# A nanobody against an archaeal single-stranded DNA-binding protein

The starting design was a nanobody that met its target, a single-stranded DNA-binding protein from Euryarchaeota, mainly through CDR2 and CDR3. Residues are numbered sequentially along each chain, without an antibody numbering scheme.

Target sequence: MTLQKLSLADCIRNLKEGINDFYVEVEVLNVERRMITSKGNIFVRALIKEGDTIATLVVWSSVKNTKNIEVIERNPARIRIIRPIKPSEWGTKDYNVDIWAHENITKIEEI

Starting nanobody: QVQLVESGGGSVQAGGSLRLSCAASGSTSSIRAMGWFRQAPGKEREGVAALYIPVGITYYANSVKGRFTVSLDNAKNTVYLQMNSLKPEDTALYYCAAKVGGYLTASDPSSYNYWGQGTQVTVSA

Predicted complex (target, then binder):
Amino acid sequence: MTLQKLSLADCIRNLKEGINDFYVEVEVLNVERRMITSKGNIFVRALIKEGDTIATLVVWSSVKNTKNIEVIERNPARIRIIRPIKPSEWGTKDYNVDIWAHENITKIEEI
Amino acid sequence: QVQLVESGGGSVQAGGSLRLSCAASGSTSSIRAMGWFRQAPGKEREGVAALYIPVGITYYANSVKGRFTVSLDNAKNTVYLQMNSLKPEDTALYYCAAKVGGYLTASDPSSYNYWGQGTQVTVSA
Repeated sequence: MTLQKLSLADCIRNLKEGINDFYVEVEVLNVERRMITSKGNIFVRALIKEGDTIATLVVWSSVKNTKNIEVIERNPARIRIIRPIKPSEWGTKDYNVDIWAHENITKIEEI
Repeated sequence: QVQLVESGGGSVQAGGSLRLSCAASGSTSSIRAMGWFRQAPGKEREGVAALYIPVGITYYANSVKGRFTVSLDNAKNTVYLQMNSLKPEDTALYYCAAKVGGYLTASDPSSYNYWGQGTQVTVSA
């Protein structure tokens, strides 16, 4: 692994537009039932935790690429989120989304 | 847009119990978490307990685990801190805090958006 590991809090504070070349390891506390948009995109919202920091992760995928969705829907205890994405102010009115994982940028691994 | 009012503080002998209440009003549906902090004279404000809503995940400082319990009454928009087996070291001004949106670091005062006025707890030896 050549990327820098950040804490969950530092990850969120350092998320930038574009590519974020770091990773975080977190507990998964709650995985909500998937939502499918009218355009066929799949969203899964999960609560994640590291120490006393709790945040909201949204895993977003198209129907054709669901690798990250499949990992999160197994209700894993712990995951690694590689190259997380800053939530788009455009794509969300949900003030509770702190980290996105996108099908072609982010990799989610069970650990 | 969220107002918090603490009550239930007072004086008690060591080993005793108190229950603090924090009533929330205003835009309460937006609250993601509620927490309790305390500050003794000359010390920094420290996180005591917190409850992450709606899933009910709790946080406790190590110094209070097993003695303090945070709970929520949704119908009254009120969070409680049950404090048992009180020690003189628990003497402090206790504050209620609320988090609206964003991530939470439960022990970090800067994570919270709204604060109550505080209620004094004094534990005598």

In CDR3, Y103 lay against target A9, I12, T53 and A55, hydrogen-bonded to R13, and used its backbone to bond to D98. Binder residues 104 to 107 ran alongside the target strand carrying T53 and I54 and the adjoining loop residue D52, forming hydrogen bonds along the way. In CDR2, Y52, V55 and I57 covered a hydrophobic patch of target L29, L47 and I54, while Y59 rested on D52. From CDR1, R32 reached target T56 and N96.

All structures and effects on binding described here came from computation, not experiment. Each mutant was built on and compared with the current lead, the best design up to that point. Mutations always refer to the binder.

## 1. Y103I

Predicted affinity fell sharply with Y103I. The tyrosine had bridged the target's helix, at A9, I12 and R13, and its strand, at T53 and A55. The isoleucine mutant could not be placed confidently on the target. A shorter, branched side chain probably could not span this site, and it had no hydroxyl to offer R13.

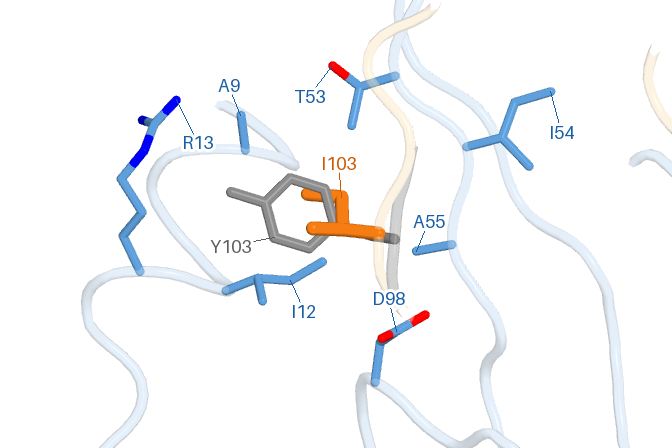
Y103I near target A9, I12, R13, T53, A55 and D98, with the old side chain gray, the new one orange and target residues blue. The close-ups each come from a single predicted structure, whose polar contacts are dashed; only those that persist from model to model count as bonds in the text.

## 2. G101I + A106H

This mutant scored below the current lead. Binder G101 had only grazed target N96, while A106 had formed a backbone-to-backbone hydrogen bond with target D52. Both mutations added bulk to CDR3, but no reliable binding geometry emerged to show whether either was poorly accommodated.

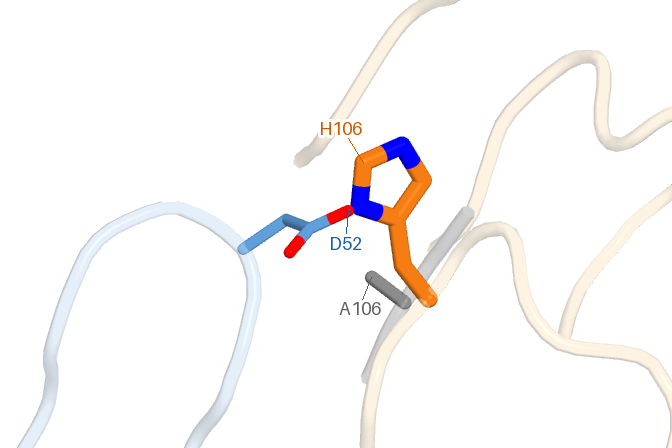
A106H beside target D52.

## 3. R32E + Y52N

Together, R32E and Y52N were predicted to diminish binding greatly. Binder R32 had hydrogen-bonded to target T56, and Y52 had covered target L47 and I54. The pair reversed a charge and removed an aromatic ring from a hydrophobic patch. Either could have mattered, and the mutant's position on the target was too uncertain to say more.

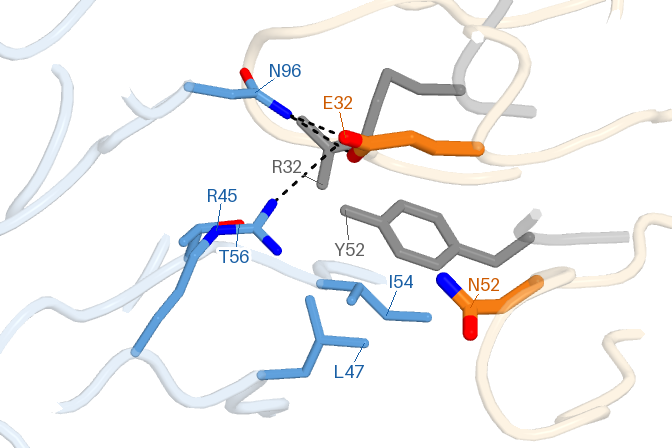
R32E and Y52N with target R45, L47, I54, T56 and N96.

## 4. L104V

L104V raised predicted affinity substantially and became the current lead. Valine kept leucine's backbone pairing with target I54. Elsewhere, binder Y52 gained a hydrogen bond to the backbone of target D52, and A106 settled against that aspartate, while the contacts of R32 with target N96 and Y52 with target L47 lapsed.

Valine is branched at its beta carbon and favors an extended backbone, so it may have steadied this stretch of CDR3 against the target strand.

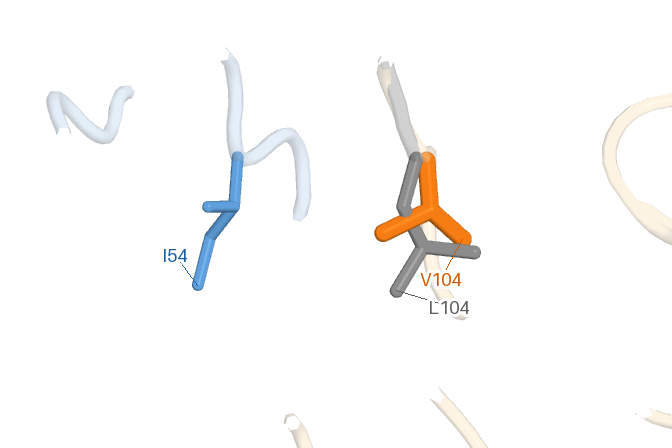
L104V beside target I54.

## 5. Y52F + A106P

Predicted binding was strongly reduced by Y52F + A106P, and the mutant had no dependable placement. Phenylalanine lacks the hydroxyl with which binder Y52 could bond to the backbone of target D52. Proline lacks an amide hydrogen and restricts the main chain, at a position where A106 had paired with that same backbone. Both were plausible costs, and the mutant did not separate them.

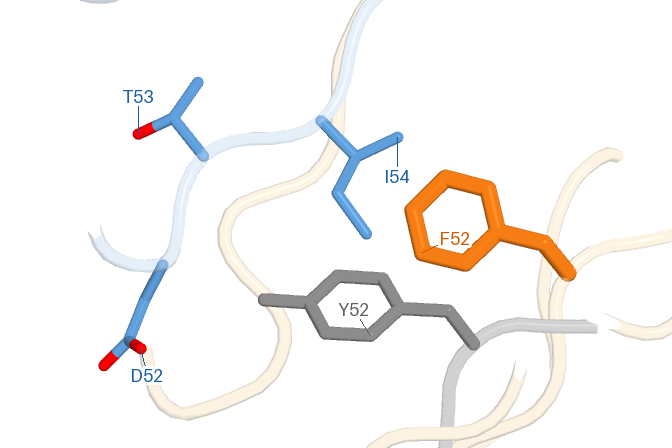
Y52F near target D52, T53 and I54.

## 6. R32N + A106L

The R32N + A106L mutant was predicted to bind more tightly and took over as the current lead. Binder N32 gave up arginine's bond to target T56 and only brushed N96. L106 retained the backbone pairing with target D52, added a further backbone hydrogen bond to it, and reached I54.

Binder I57 also gained contact with target K49 and I54, and Y103 with D98, although Y103 left T53 and binder Y52 lost its bond to target D52. Leucine's greater nonpolar reach was a reasonable explanation, but its effect was not isolated from that of R32N.

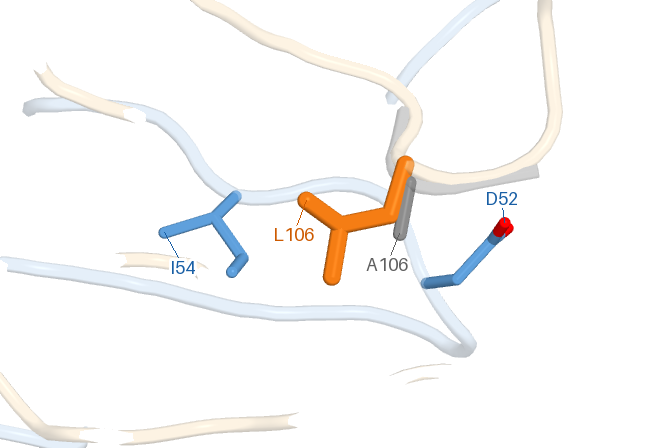
A106L with target D52 and I54.

## 7. G101K + T105R

Predicted affinity fell with G101K + T105R. Binder T105 had nestled against target D52 and hydrogen-bonded to T53, whereas arginine made only glancing contact with them. K101 merely skimmed target K93 and N96, and Y103 lost its packing against target D98. The long, charged side chains appeared to offer little in exchange for threonine's close fit.

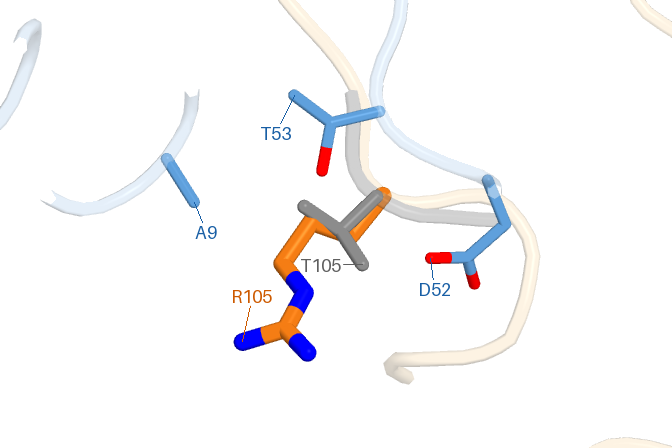
T105R near target A9, D52 and T53.

## 8. Y59F

Y59F scored far below the current lead. Tyrosine had rested on target D52 alone, while phenylalanine touched K49, T53 and I54 as well. However, CDR3 lost the S107 side-chain bond to target D52, along with the packing of T105 on D52 and Y103 on D98. Without its hydroxyl, the ring may have shifted and disturbed CDR3, so broader contact at one residue came at the expense of others.

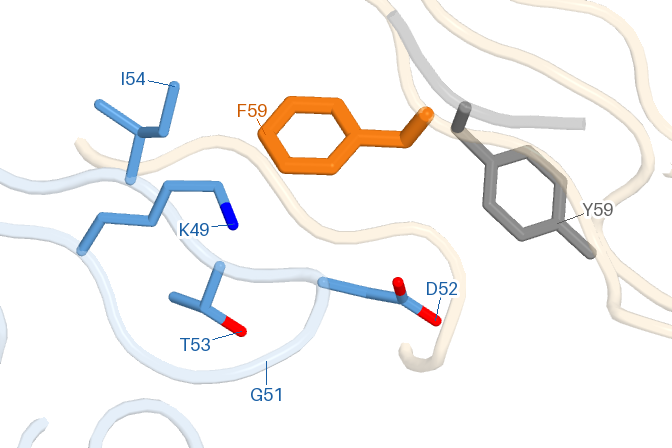
Y59F among target K49, G51, D52, T53 and I54.

## 9. K99H + Y103W

Predicted binding improved with K99H + Y103W, making this the current lead. Neither lysine nor histidine at binder position 99 had a persistent target contact. W103 kept tyrosine's contacts with target I12, A55 and D98 and extended to A9, R13 and T53. Binder D108 also formed a salt bridge with target R13.

The larger indole ring seemed to fill the space between helix and strand more completely, though an indirect contribution from K99H could not be excluded.

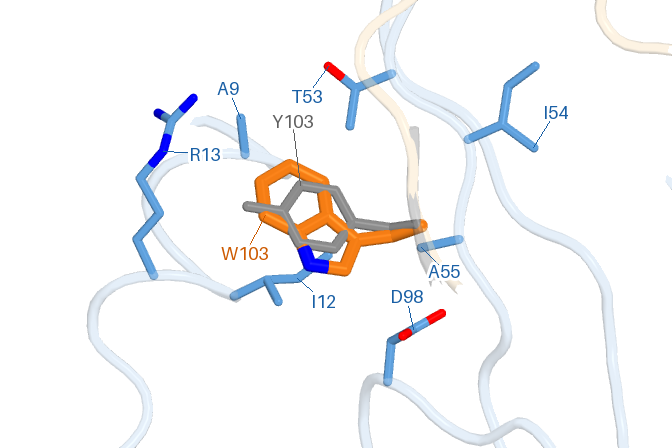
Y103W with target A9, I12, R13, T53, A55 and D98.

## 10. Y59N

Y59N left predicted binding essentially unchanged and was not carried forward. Asparagine lay against target D52, as tyrosine had. Taken with Y59F, this suggested that a polar group suited this spot beside the aspartate and that an aromatic ring was optional.

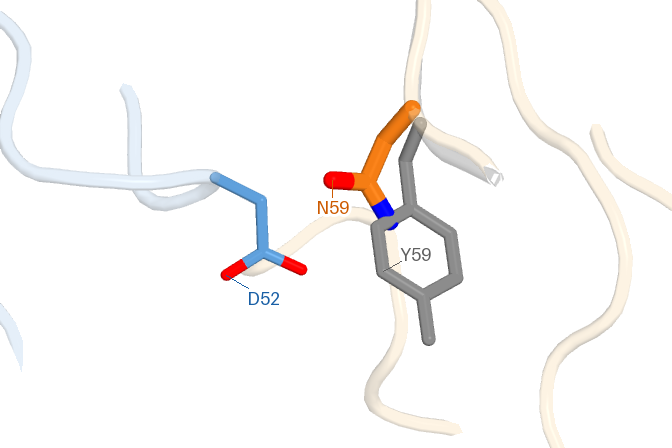
Y59N beside target D52.

## 11. G102D + W103Y

This pair was predicted to bind much more weakly. Returning to tyrosine at binder position 103 gave up packing on target A9 and R13, and L106 lost its additional backbone bond to target D52. D102 only grazed target N96 and D98, but it put a negative charge near that aspartate and replaced a flexible glycine. Any of these changes could have contributed.

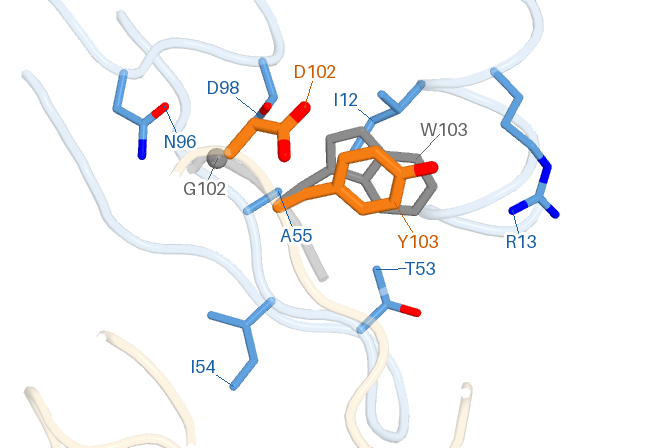
W103Y and G102D near target I12, R13, T53, A55, N96 and D98.

## 12. Y52N

On its own, Y52N lowered predicted affinity. In the current lead, binder Y52 once again covered both target L47 and I54, whereas asparagine reached only I54. A small polar side chain was probably a poor cover for this hydrophobic patch.

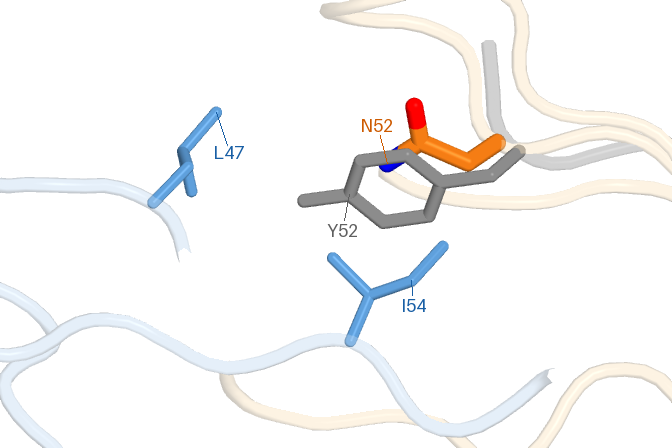
Y52N with target L47 and I54.

## 13. W103Y + V104L

Restoring both starting residues with W103Y + V104L reduced predicted binding. Binder L104 kept the backbone pairing with target I54, but Y103 lacked tryptophan's contacts with target A9, R13 and T53. The D108 salt bridge to target R13 and the additional L106 bond to target D52 also disappeared. This agreed with the earlier gains at these positions without apportioning the loss.

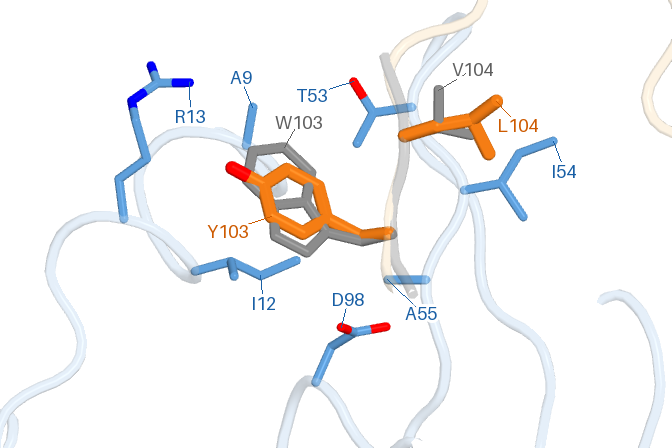
W103Y and V104L near target A9, I12, R13, T53, I54, A55 and D98.

## 14. V104A + D108R

The V104A + D108R mutant scored below the current lead. Alanine preserved the backbone bond to target I54, although it favors strand geometry less than valine does. Binder R108 replaced the salt bridge to target R13 with a close approach of like charges. Repulsion was a likely cost, possibly compounded by the alanine.

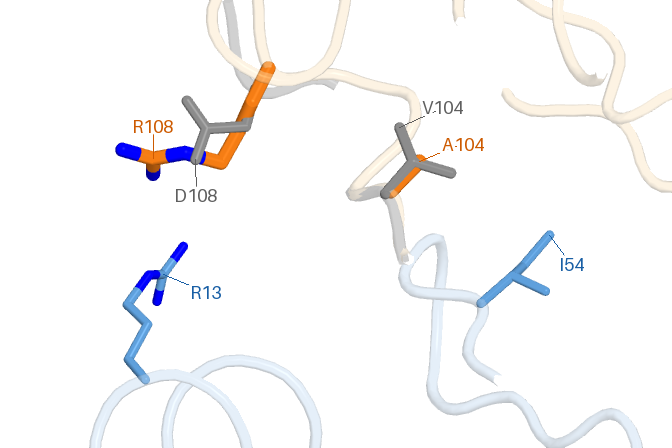
V104A and D108R with target I54 and R13.

## 15. T105H

T105H caused a steep drop in predicted affinity. Histidine formed a hydrogen bond to target D52 but lost threonine's bond and packing with target T53, and binder L106 lost its additional bond to D52. As with arginine, a larger side chain seemed unable to reproduce threonine's fit against the strand.

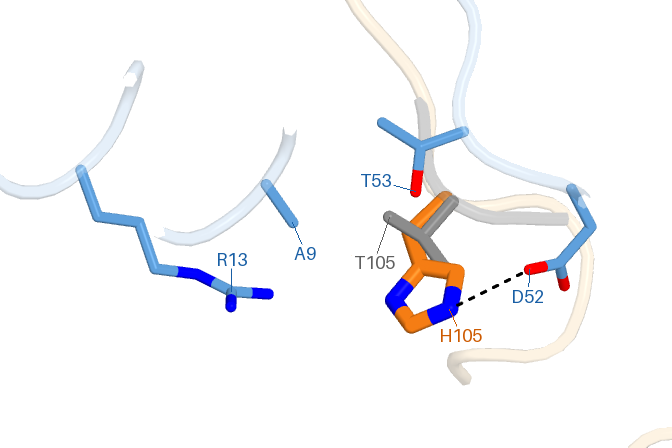
T105H near target A9, R13, D52 and T53.

## 16. Y52M + S107R

Y52M + S107R was predicted to diminish binding markedly. Binder R107 kept the backbone bond to target D52 and exchanged serine's side-chain hydrogen bond for packing and a salt bridge. Meanwhile, M52 touched only target I54, and both it and binder V55 were out of contact with L47. Uncovering L47 may have outweighed the new charge pair, or arginine may itself have fitted poorly.

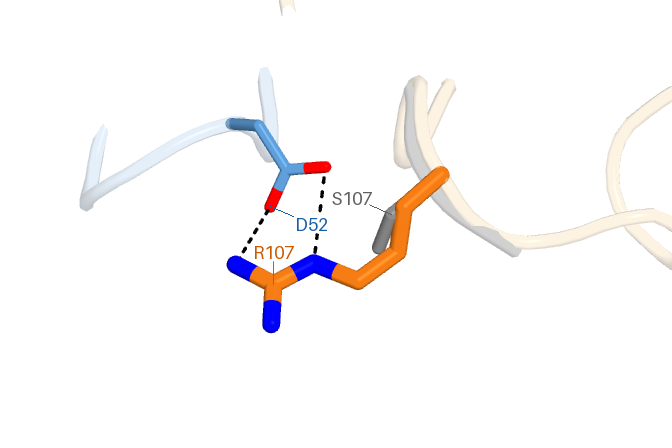
S107R beside target D52.

## 17. Y52F + V104T

This mutant scored far below the current lead. Binder F52 stayed on target I54 but lost L47, while T104 kept the backbone pairing with I54. These small contact changes did not fully explain so large a drop. Threonine resembles valine in shape but is polar, so nonpolar character at 104 may have mattered, as may the tyrosine hydroxyl at 52.

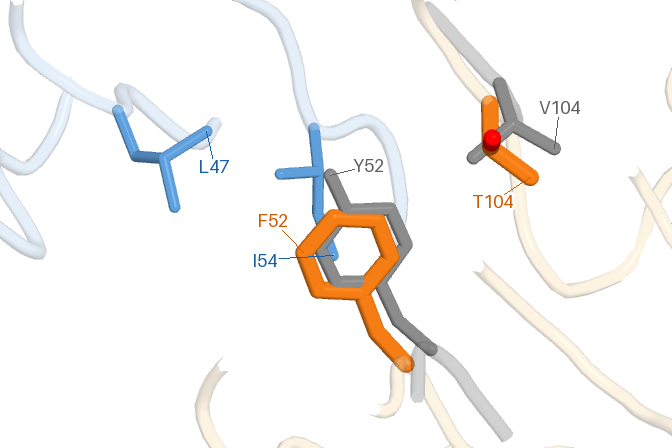
V104T and Y52F with target L47 and I54.

## The final design and what the target favors

The best design overall was mutant 9, carrying R32N + K99H + Y103W + L104V + A106L. It was predicted to bind much more tightly than the starting nanobody, with a confidently modelled interface.

Final nanobody: QVQLVESGGGSVQAGGSLRLSCAASGSTSSINAMGWFRQAPGKEREGVAALYIPVGITYYANSVKGRFTVSLDNAKNTVYLQMNSLKPEDTALYYCAAHVGGWVTLSDPSSYNYWGQGTQVTVSA

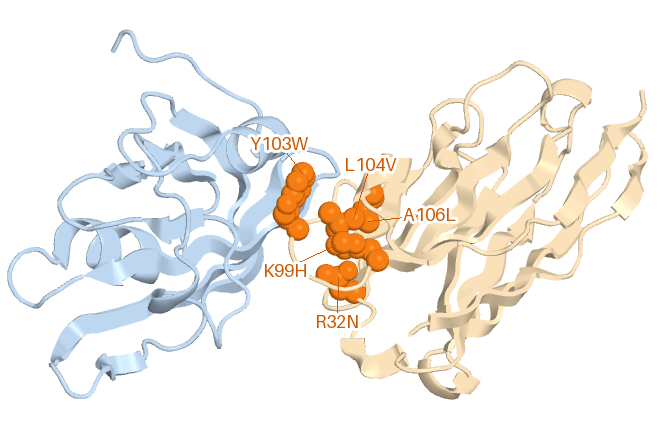
The final complex, with the target pale blue, the binder pale orange and side chains that differ from the start shown as orange spheres.

The predictions favored a large aromatic residue at binder position 103, preferably tryptophan, between target A9, I12 and R13 on the helix and T53 and A55 on the strand. Next to it, they favored a CDR3 backbone paired with target I54 and D52, with compact, nonpolar valine at 104 and threonine at 105 bonding to target T53. Leucine at 106, serine at 107 and an aspartate at 108 facing target R13 completed this segment, though none was tested alone.

In CDR2, the preferred arrangement kept Y52, V55 and I57 over the target's L29, L47 and I54 patch, with tyrosine or asparagine at 59 beside target D52. The predictions argued against isoleucine at 103, bulky residues at 105, phenylalanine at 59 and replacing binder Y52. Less directly, they disfavored proline at 106 and like charges next to target R13 or D98. A new contact was no assurance of better predicted binding when established ones around target L47, D52 and T53 were lost.